# Designing a minibinder for a DUF7673 protein

The target is a DUF7673 domain-containing protein from Pseudomonadota, and the sequence used may be just one domain of it. The binding site is largely helical, with exposed nonpolar side chains among charged and polar ones.

Target sequence: MAGIDLDTRAALERLIAVAQGDTGQSRHVADLLLAWINTCESGGFDPTSLWAIDDALVADSLRLITWVARNRVYPDELGYGDTFEALWRQWRAHTPLL

Starting binder, 64 residues: MDPIEVYESDLPMEERKKELAKALKEEGFSQMTSEFLATVYGTALMKKGLTEEQFDKLMKYLLN

All structures and binding outcomes here come from computation, and none has been measured.

The site runs from target Phe45 to Arg70, and the starting binder meets it mainly through helix 3. Each step alters the best design so far, called the parent, and is compared with it. Changed residues always belong to the binder.

## Helix 3 and the target's helical face

Step 1. Binder Lys47 lies against target Leu50, Trp51 and Val58, hydrogen-bonds to the Ile53 backbone and forms a salt bridge with Asp55. What does p.Lys47Arg do?

Result: The change is predicted to be strongly deleterious, and the parent stays. No reliable binding arrangement emerges. Arginine keeps the charge, so its larger, flat guanidinium group may be what fits poorly.

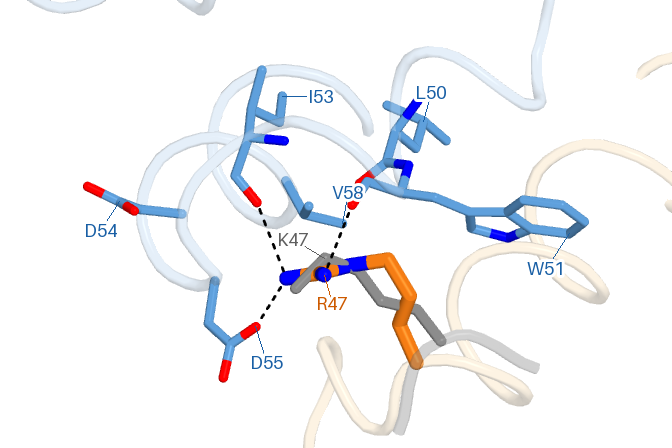
p.Lys47Arg by target Leu50, Trp51, Ile53 and Asp55, with the old side chain gray, the new one orange and target residues blue. The close-ups each come from a single predicted structure, whose polar contacts are dashed; the text follows the consensus of the predictions, so the two can differ.

Step 2. Binder Ser34, in helix 3, has no lasting contact with the target. How does p.Ser34Gly fare?

Result: It is predicted to be strongly beneficial and becomes the parent. Gly34 makes no lasting contact either, but the binder repositions. Its Ile4 and Tyr7 reach target Leu62 and its Asp2 pairs with Arg70, while the contacts of Thr39 with Pro47, Val40 with Leu62 and Lys47's side chain with Leu50 loosen. Removing a side chain may let the helices settle differently, bringing helix 1 into the interface.

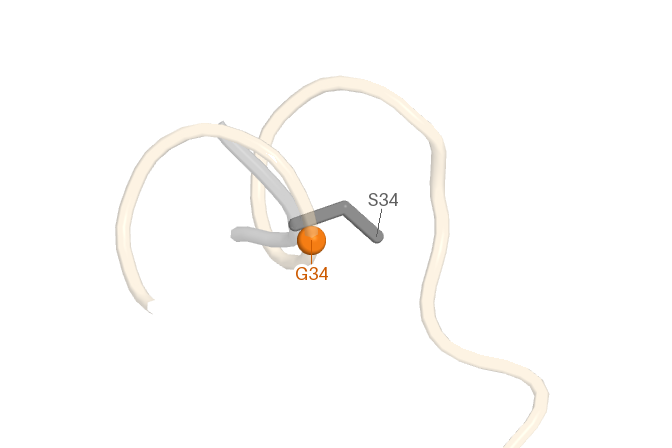
Close-up of p.Ser34Gly, with no target residue near enough to draw.

Step 3. Binder Val40 now touches target Phe45, while Tyr41 rests on Leu62 and hydrogen-bonds to Thr66. What follows from p.Val40Tyr + p.Tyr41His?

Result: The pair is predicted to be strongly deleterious and is dropped. The binder finds no dependable placement. Tyrosine may crowd position 40, or histidine may cover Leu62 poorly; the effects cannot be separated.

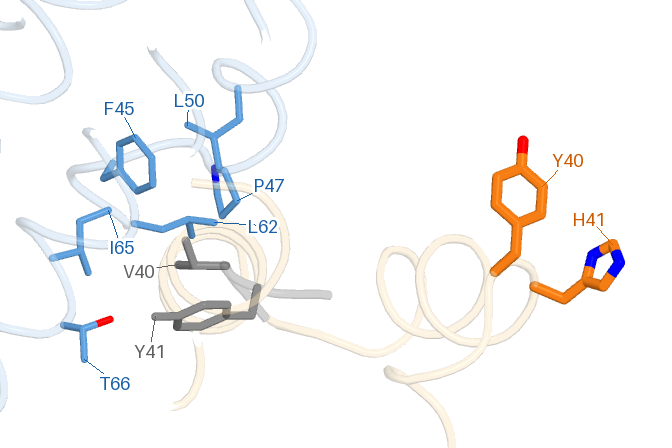
p.Val40Tyr + p.Tyr41His superimposed on the parent's pose, near target Phe45, Leu62 and Thr66.

## Around target Leu62 and Arg70

Step 4. Binder Glu27, in helix 2, forms a salt bridge with target Arg70. What is the effect of p.Glu27Pro?

Result: The change is predicted to be neutral and is not kept. The salt bridge goes, as does binder Phe29's contact with target Ala69. This ion pair probably adds little, perhaps because binder Asp2 also pairs with Arg70.

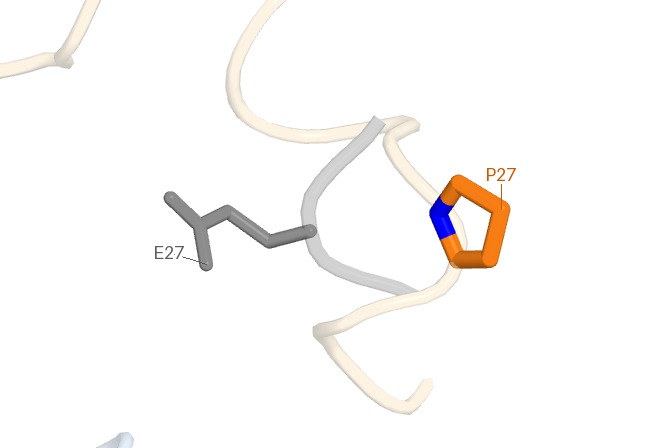
p.Glu27Pro, with the old binder superimposed on the new pose.

Step 5. Binder Tyr7, in helix 1, leans on target Ala59 and Leu62. What happens with p.Tyr7Phe?

Result: Losing the hydroxyl is predicted to be strongly deleterious, so Tyr7 stays. The binder shifts, and Phe7 and Ile4 lose their hold, along with both salt bridges to target Arg70. The binder's own Leu62 instead meets target Thr66 and Arg70, as in the starting design. The hydroxyl may help position helix 1, though no hydrogen bond to the target accounts for this.

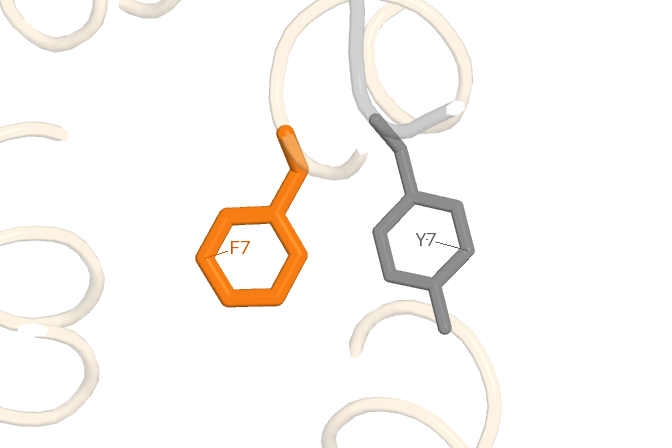
p.Tyr7Phe, with the old binder superimposed on the new pose.

Step 6. Binder Leu37 covers target Ile65 and Ala69, one helical turn from Tyr41 on Leu62 and Thr66. How does p.Leu37Ala + p.Tyr41Arg turn out?

Result: Together they are predicted to be strongly deleterious, and neither is kept. No credible complex is obtained. Shortening one side chain and charging the other plausibly leaves a nonpolar patch poorly covered, though either change could dominate.

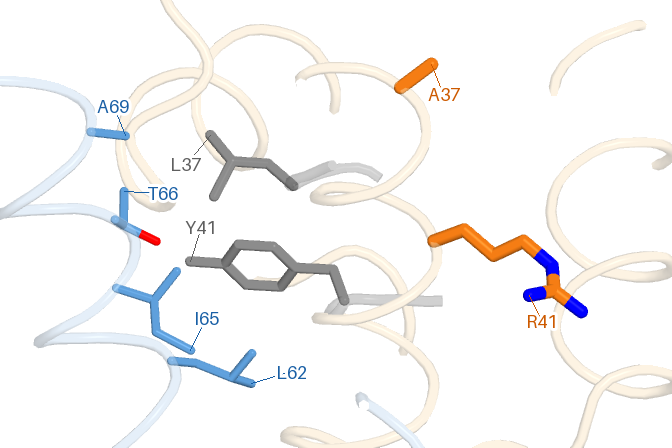
p.Leu37Ala + p.Tyr41Arg superimposed on the parent's pose, near target Leu62, Ile65, Thr66 and Ala69.

Step 7. Binder Asp2, in a loop, pairs with target Arg70, and Ala44, in helix 3, sits against Leu62. What comes of p.Asp2Glu + p.Ala44Asp?

Result: This combination is predicted to be strongly deleterious and is discarded. The binder's position becomes uncertain. Burying a carboxylate against leucine seems the likelier cause, since Glu2 keeps its charge, but neither change is tested alone.

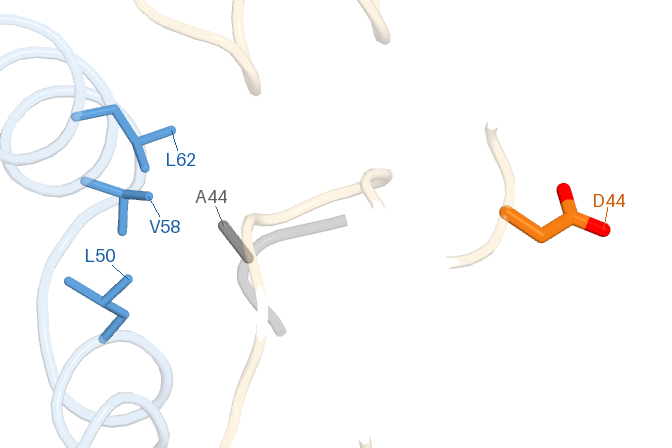
p.Ala44Asp superimposed on the parent's pose, near target Leu50, Val58 and Leu62.

## Along helix 3 and the adjoining loop

Step 8. Binder Leu37 contacts target Ile65 and Ala69. What does p.Leu37Met bring?

Result: The swap is predicted to be neutral, and the parent stands. Met37 keeps both contacts and also reaches target Thr66. A flexible nonpolar chain of similar size apparently does the same job.

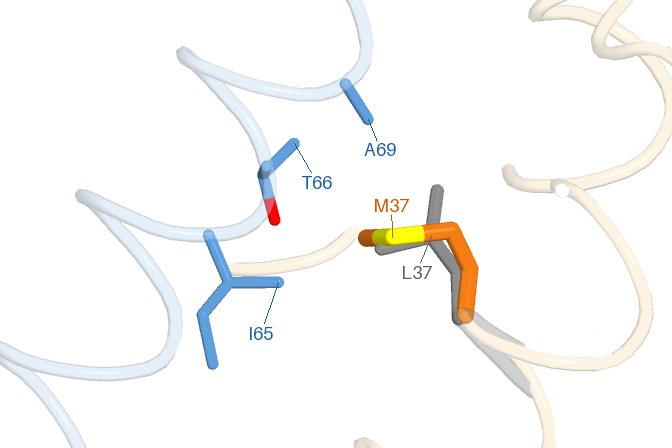
p.Leu37Met beside target Ile65, Thr66 and Ala69.

Step 9. In this parent, binder Lys47 hydrogen-bonds to the target backbone at Leu50 and Ile53, touches Trp51 and pairs with Asp55. What about p.Lys47Thr?

Result: It is predicted to be neutral and is not adopted. Thr47 retains only the Trp51 contact, while binder Val40 gains target Pro47. The lysine's polar bonds seem dispensable, perhaps because they barely repay the cost of shedding water. Extra bulk may matter more, although arginine was tried on a different parent.

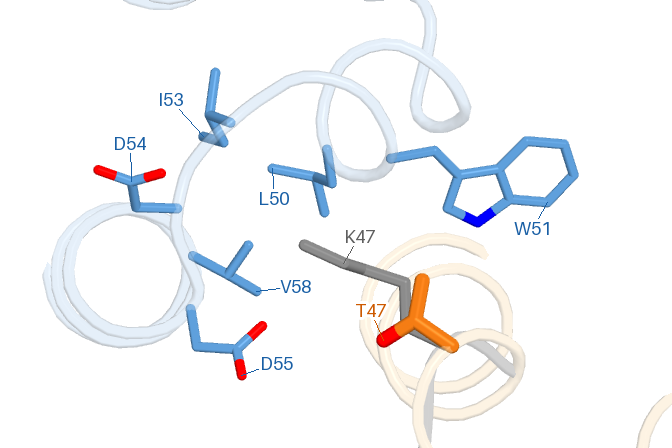
p.Lys47Thr beside target Leu50, Trp51, Ile53 and Asp55.

Step 10. Binder Tyr41 sets its ring on target Leu62 and hydrogen-bonds to Thr66. How does p.Tyr41Met compare?

Result: On its own, this change is predicted to be strongly deleterious, and Tyr41 remains. Met41 only grazes those two target residues. Nonpolar character alone seems insufficient; the ring, the hydroxyl or both probably matter.

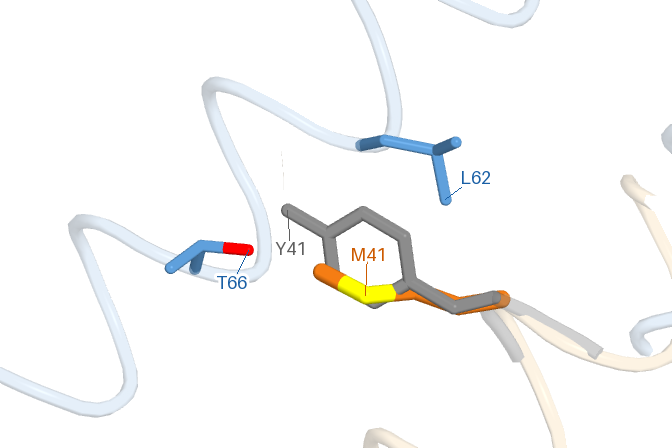
p.Tyr41Met beside target Leu62 and Thr66.

Step 11. Binder Asp2 pairs with target Arg70, and the loop residue Phe29 lies on Ala69 and Arg70. What does p.Asp2Tyr + p.Phe29Tyr do?

Result: The pair is predicted to be neutral and is not carried forward. Tyr2 has no lasting contact, Tyr29 touches only Arg70, and binder Leu37 leaves target Ile65. Binder Glu27 gains a backbone-mediated hydrogen bond with Arg70. The Asp2 salt bridge looks expendable, at least with a ring still at position 29.

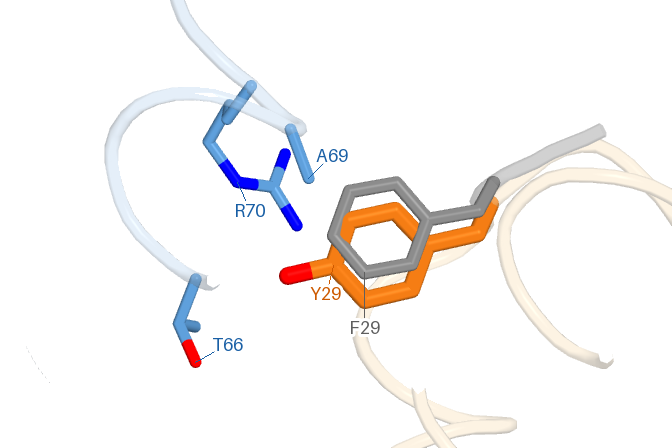
p.Phe29Tyr beside target Thr66, Ala69 and Arg70.

## Helix 1 and its surroundings

Step 12. Binder Glu8, in helix 1, just brushes target Ala59 and Arg63, while Lys17, in helix 2, has no regular target contact. What follows from p.Glu8Leu + p.Lys17Val?

Result: The pair is predicted to be beneficial and becomes the parent. Leu8 touches the same residues just as lightly, and Val17 stays off the interface. The contacts do not explain the gain, and neither change can be credited alone.

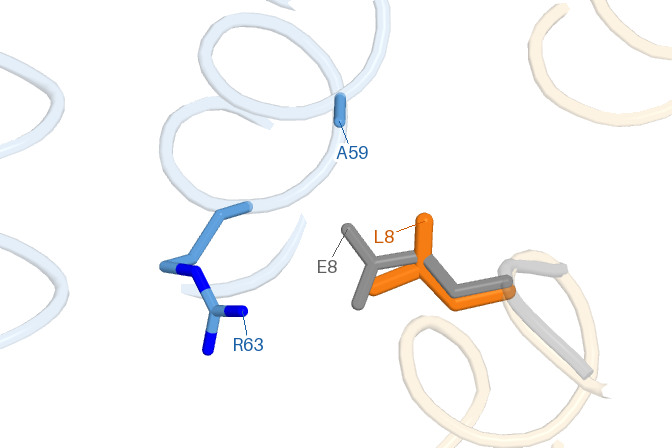
p.Glu8Leu beside target Ala59 and Arg63.

Step 13. Binder Ile4 nestles against target Leu62 and Arg63, and Leu8 skims Ala59 and Arg63. What happens with p.Ile4Arg + p.Leu8Arg?

Result: These changes are predicted to be strongly deleterious and are dropped. Neither arginine holds on to the target. The binder moves, losing Tyr7's contact with target Leu62 and both Arg70 salt bridges, while its Val40 and Lys47 regain earlier contacts. Repulsion from target Arg63 and lost nonpolar packing may both displace helix 1.

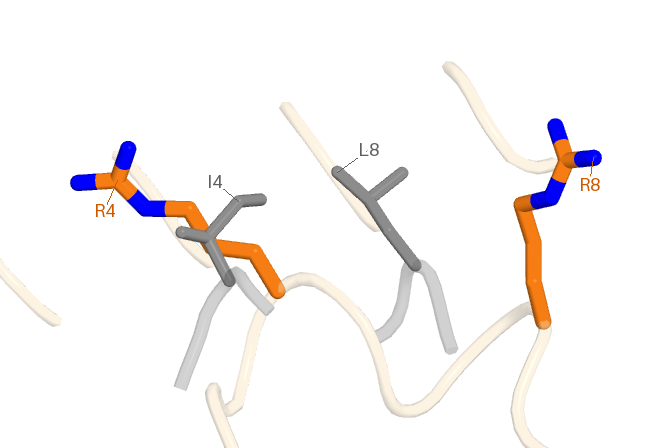
p.Ile4Arg + p.Leu8Arg, with the old binder superimposed on the new pose.

Step 14. Binder Pro3, early in helix 1, lightly touches target Arg70. How does p.Pro3Ile fare?

Result: The change is predicted to be neutral, so the parent is retained. Ile3 makes only glancing contact with target Thr66 and Arg70, probably too peripheral to matter.

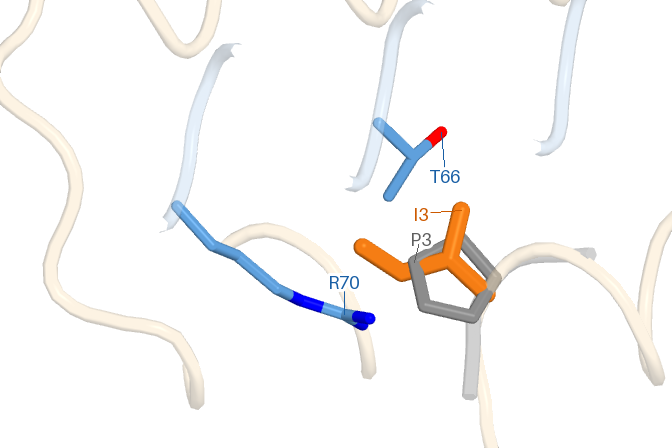
p.Pro3Ile beside target Thr66 and Arg70.

Step 15. Binder Asp10, in the loop after helix 1, has no lasting target contact. What is the effect of p.Asp10Asn?

Result: It is predicted to be strongly deleterious and is not kept. No trustworthy bound arrangement appears. Interface contacts offer no explanation; the carboxylate might support the binder's own fold.

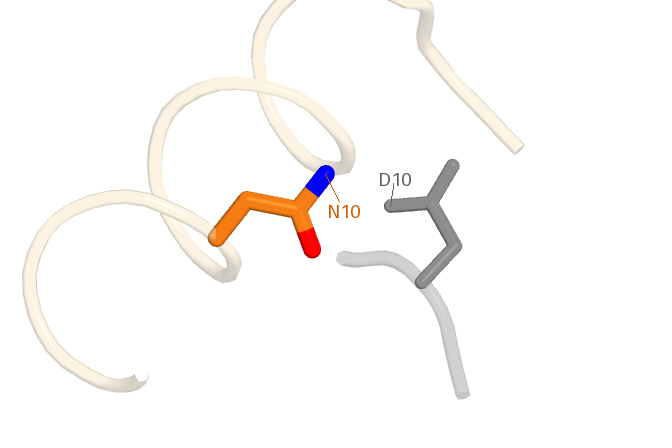
p.Asp10Asn superimposed on the parent's pose.

## From target Phe45 to Arg70

Step 16. Binder Phe36, in helix 3, meets target Phe45, and Tyr41 engages Leu62 and Thr66. What comes of p.Phe36Leu + p.Tyr41Ala?

Result: The pair is predicted to be strongly deleterious, and the parent stands. Leu36 loses contact and Ala41 scarcely reaches target Leu62. Binder Val40 and Ala44 also slip off Phe45 and Leu62, and Lys47 loses its bond to Leu50, although Tyr7 gains Val58. Given step 10, removing Tyr41 may be enough to explain this.

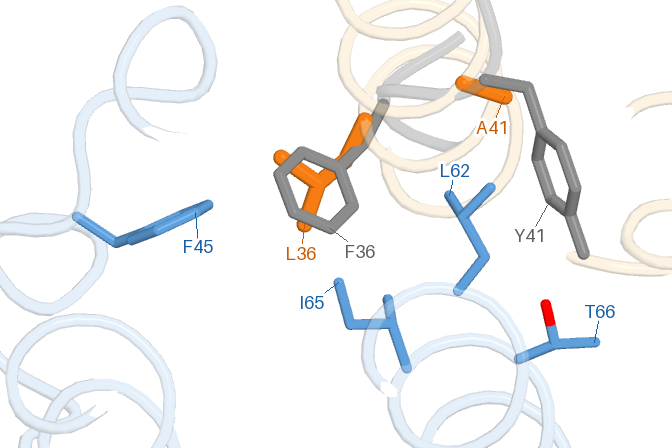
p.Phe36Leu + p.Tyr41Ala beside target Phe45, Leu62, Ile65 and Thr66.

Step 17. Binder Thr39, in helix 3, has no persistent target contact in this parent. What does p.Thr39Ile bring?

Result: This change is predicted to be neutral and is left behind. Ile39 grazes target Pro47, while binder Phe36 loses target Phe45. The two effects may offset each other, or both may be minor.

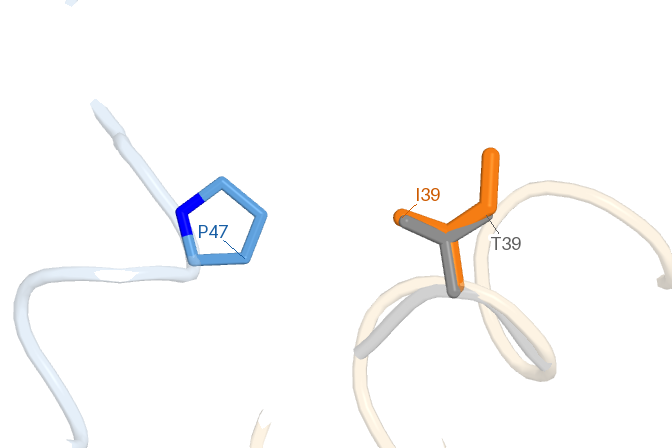
p.Thr39Ile beside target Pro47.

Step 18. Binder Phe29 rests on target Ala69 and Arg70. How does p.Phe29Arg turn out?

Result: The change is predicted to be deleterious and is not adopted. Arg29 only brushes Arg70, though binder Phe36 gains target Ile65. An aromatic ring, whether phenylalanine or tyrosine, probably suits Arg70 better than another positive charge.

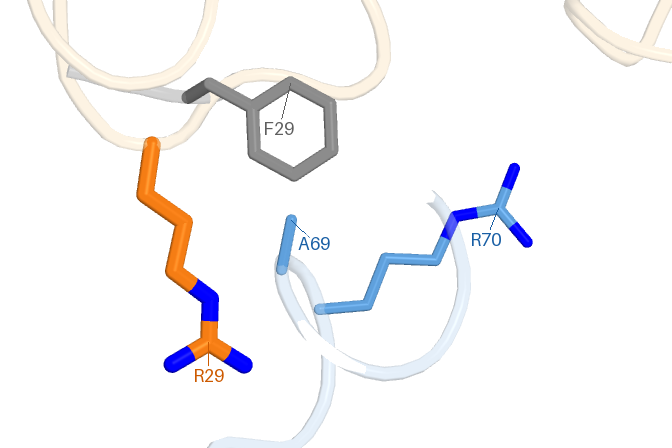
p.Phe29Arg beside target Ala69 and Arg70.

## The interface as a whole

The best design is the parent from step 12, carrying p.Glu8Leu + p.Lys17Val + p.Ser34Gly. It is predicted to bind far better than the starting binder, and its interface is modelled with confidence.

Final binder: MDPIEVYLSDLPMEERVKELAKALKEEGFSQMTGEFLATVYGTALMKKGLTEEQFDKLMKYLLN

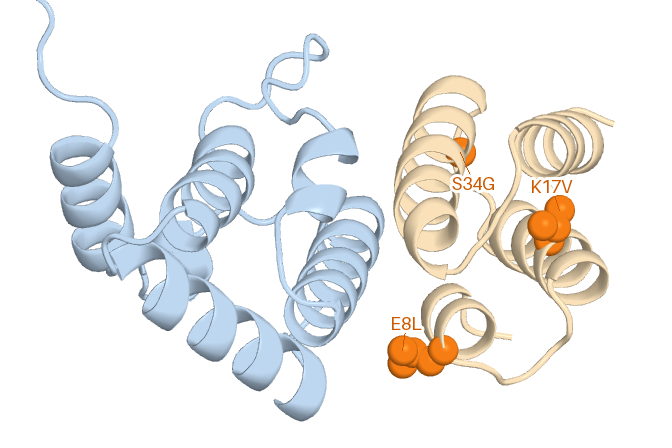
The final complex, with the target pale blue, the binder pale orange and side chains that differ from the start as orange spheres.

The predictions favor a binder that surrounds target Leu62 with Ile4, Tyr7, Tyr41 and a small, uncharged residue at 44. Tyrosine is preferred at both 7 and 41, with Tyr41 also bonding to target Thr66. Gly34 appears to enable this arrangement, Leu8 and Val17 help as a pair, and Asp10 is worth keeping despite making no lasting contact.

Around that core, the predictions favor leucine or methionine at binder position 37 for target Ile65 and Ala69, and an aromatic ring at 29 for Arg70. Binder Phe36 and Val40 cover target Phe45, while Thr43, Met46 and Lys47 meet Trp51, though Thr43 and Met46 are never varied. Individual salt bridges from binder positions 2, 27 and 47 appear optional.

The predictions disfavor replacing either key tyrosine and placing arginine at binder position 29 or 47. On the weaker evidence of paired changes, they also disfavor extra bulk at 40 and new charges facing target Leu62 or positive ones beside Arg63.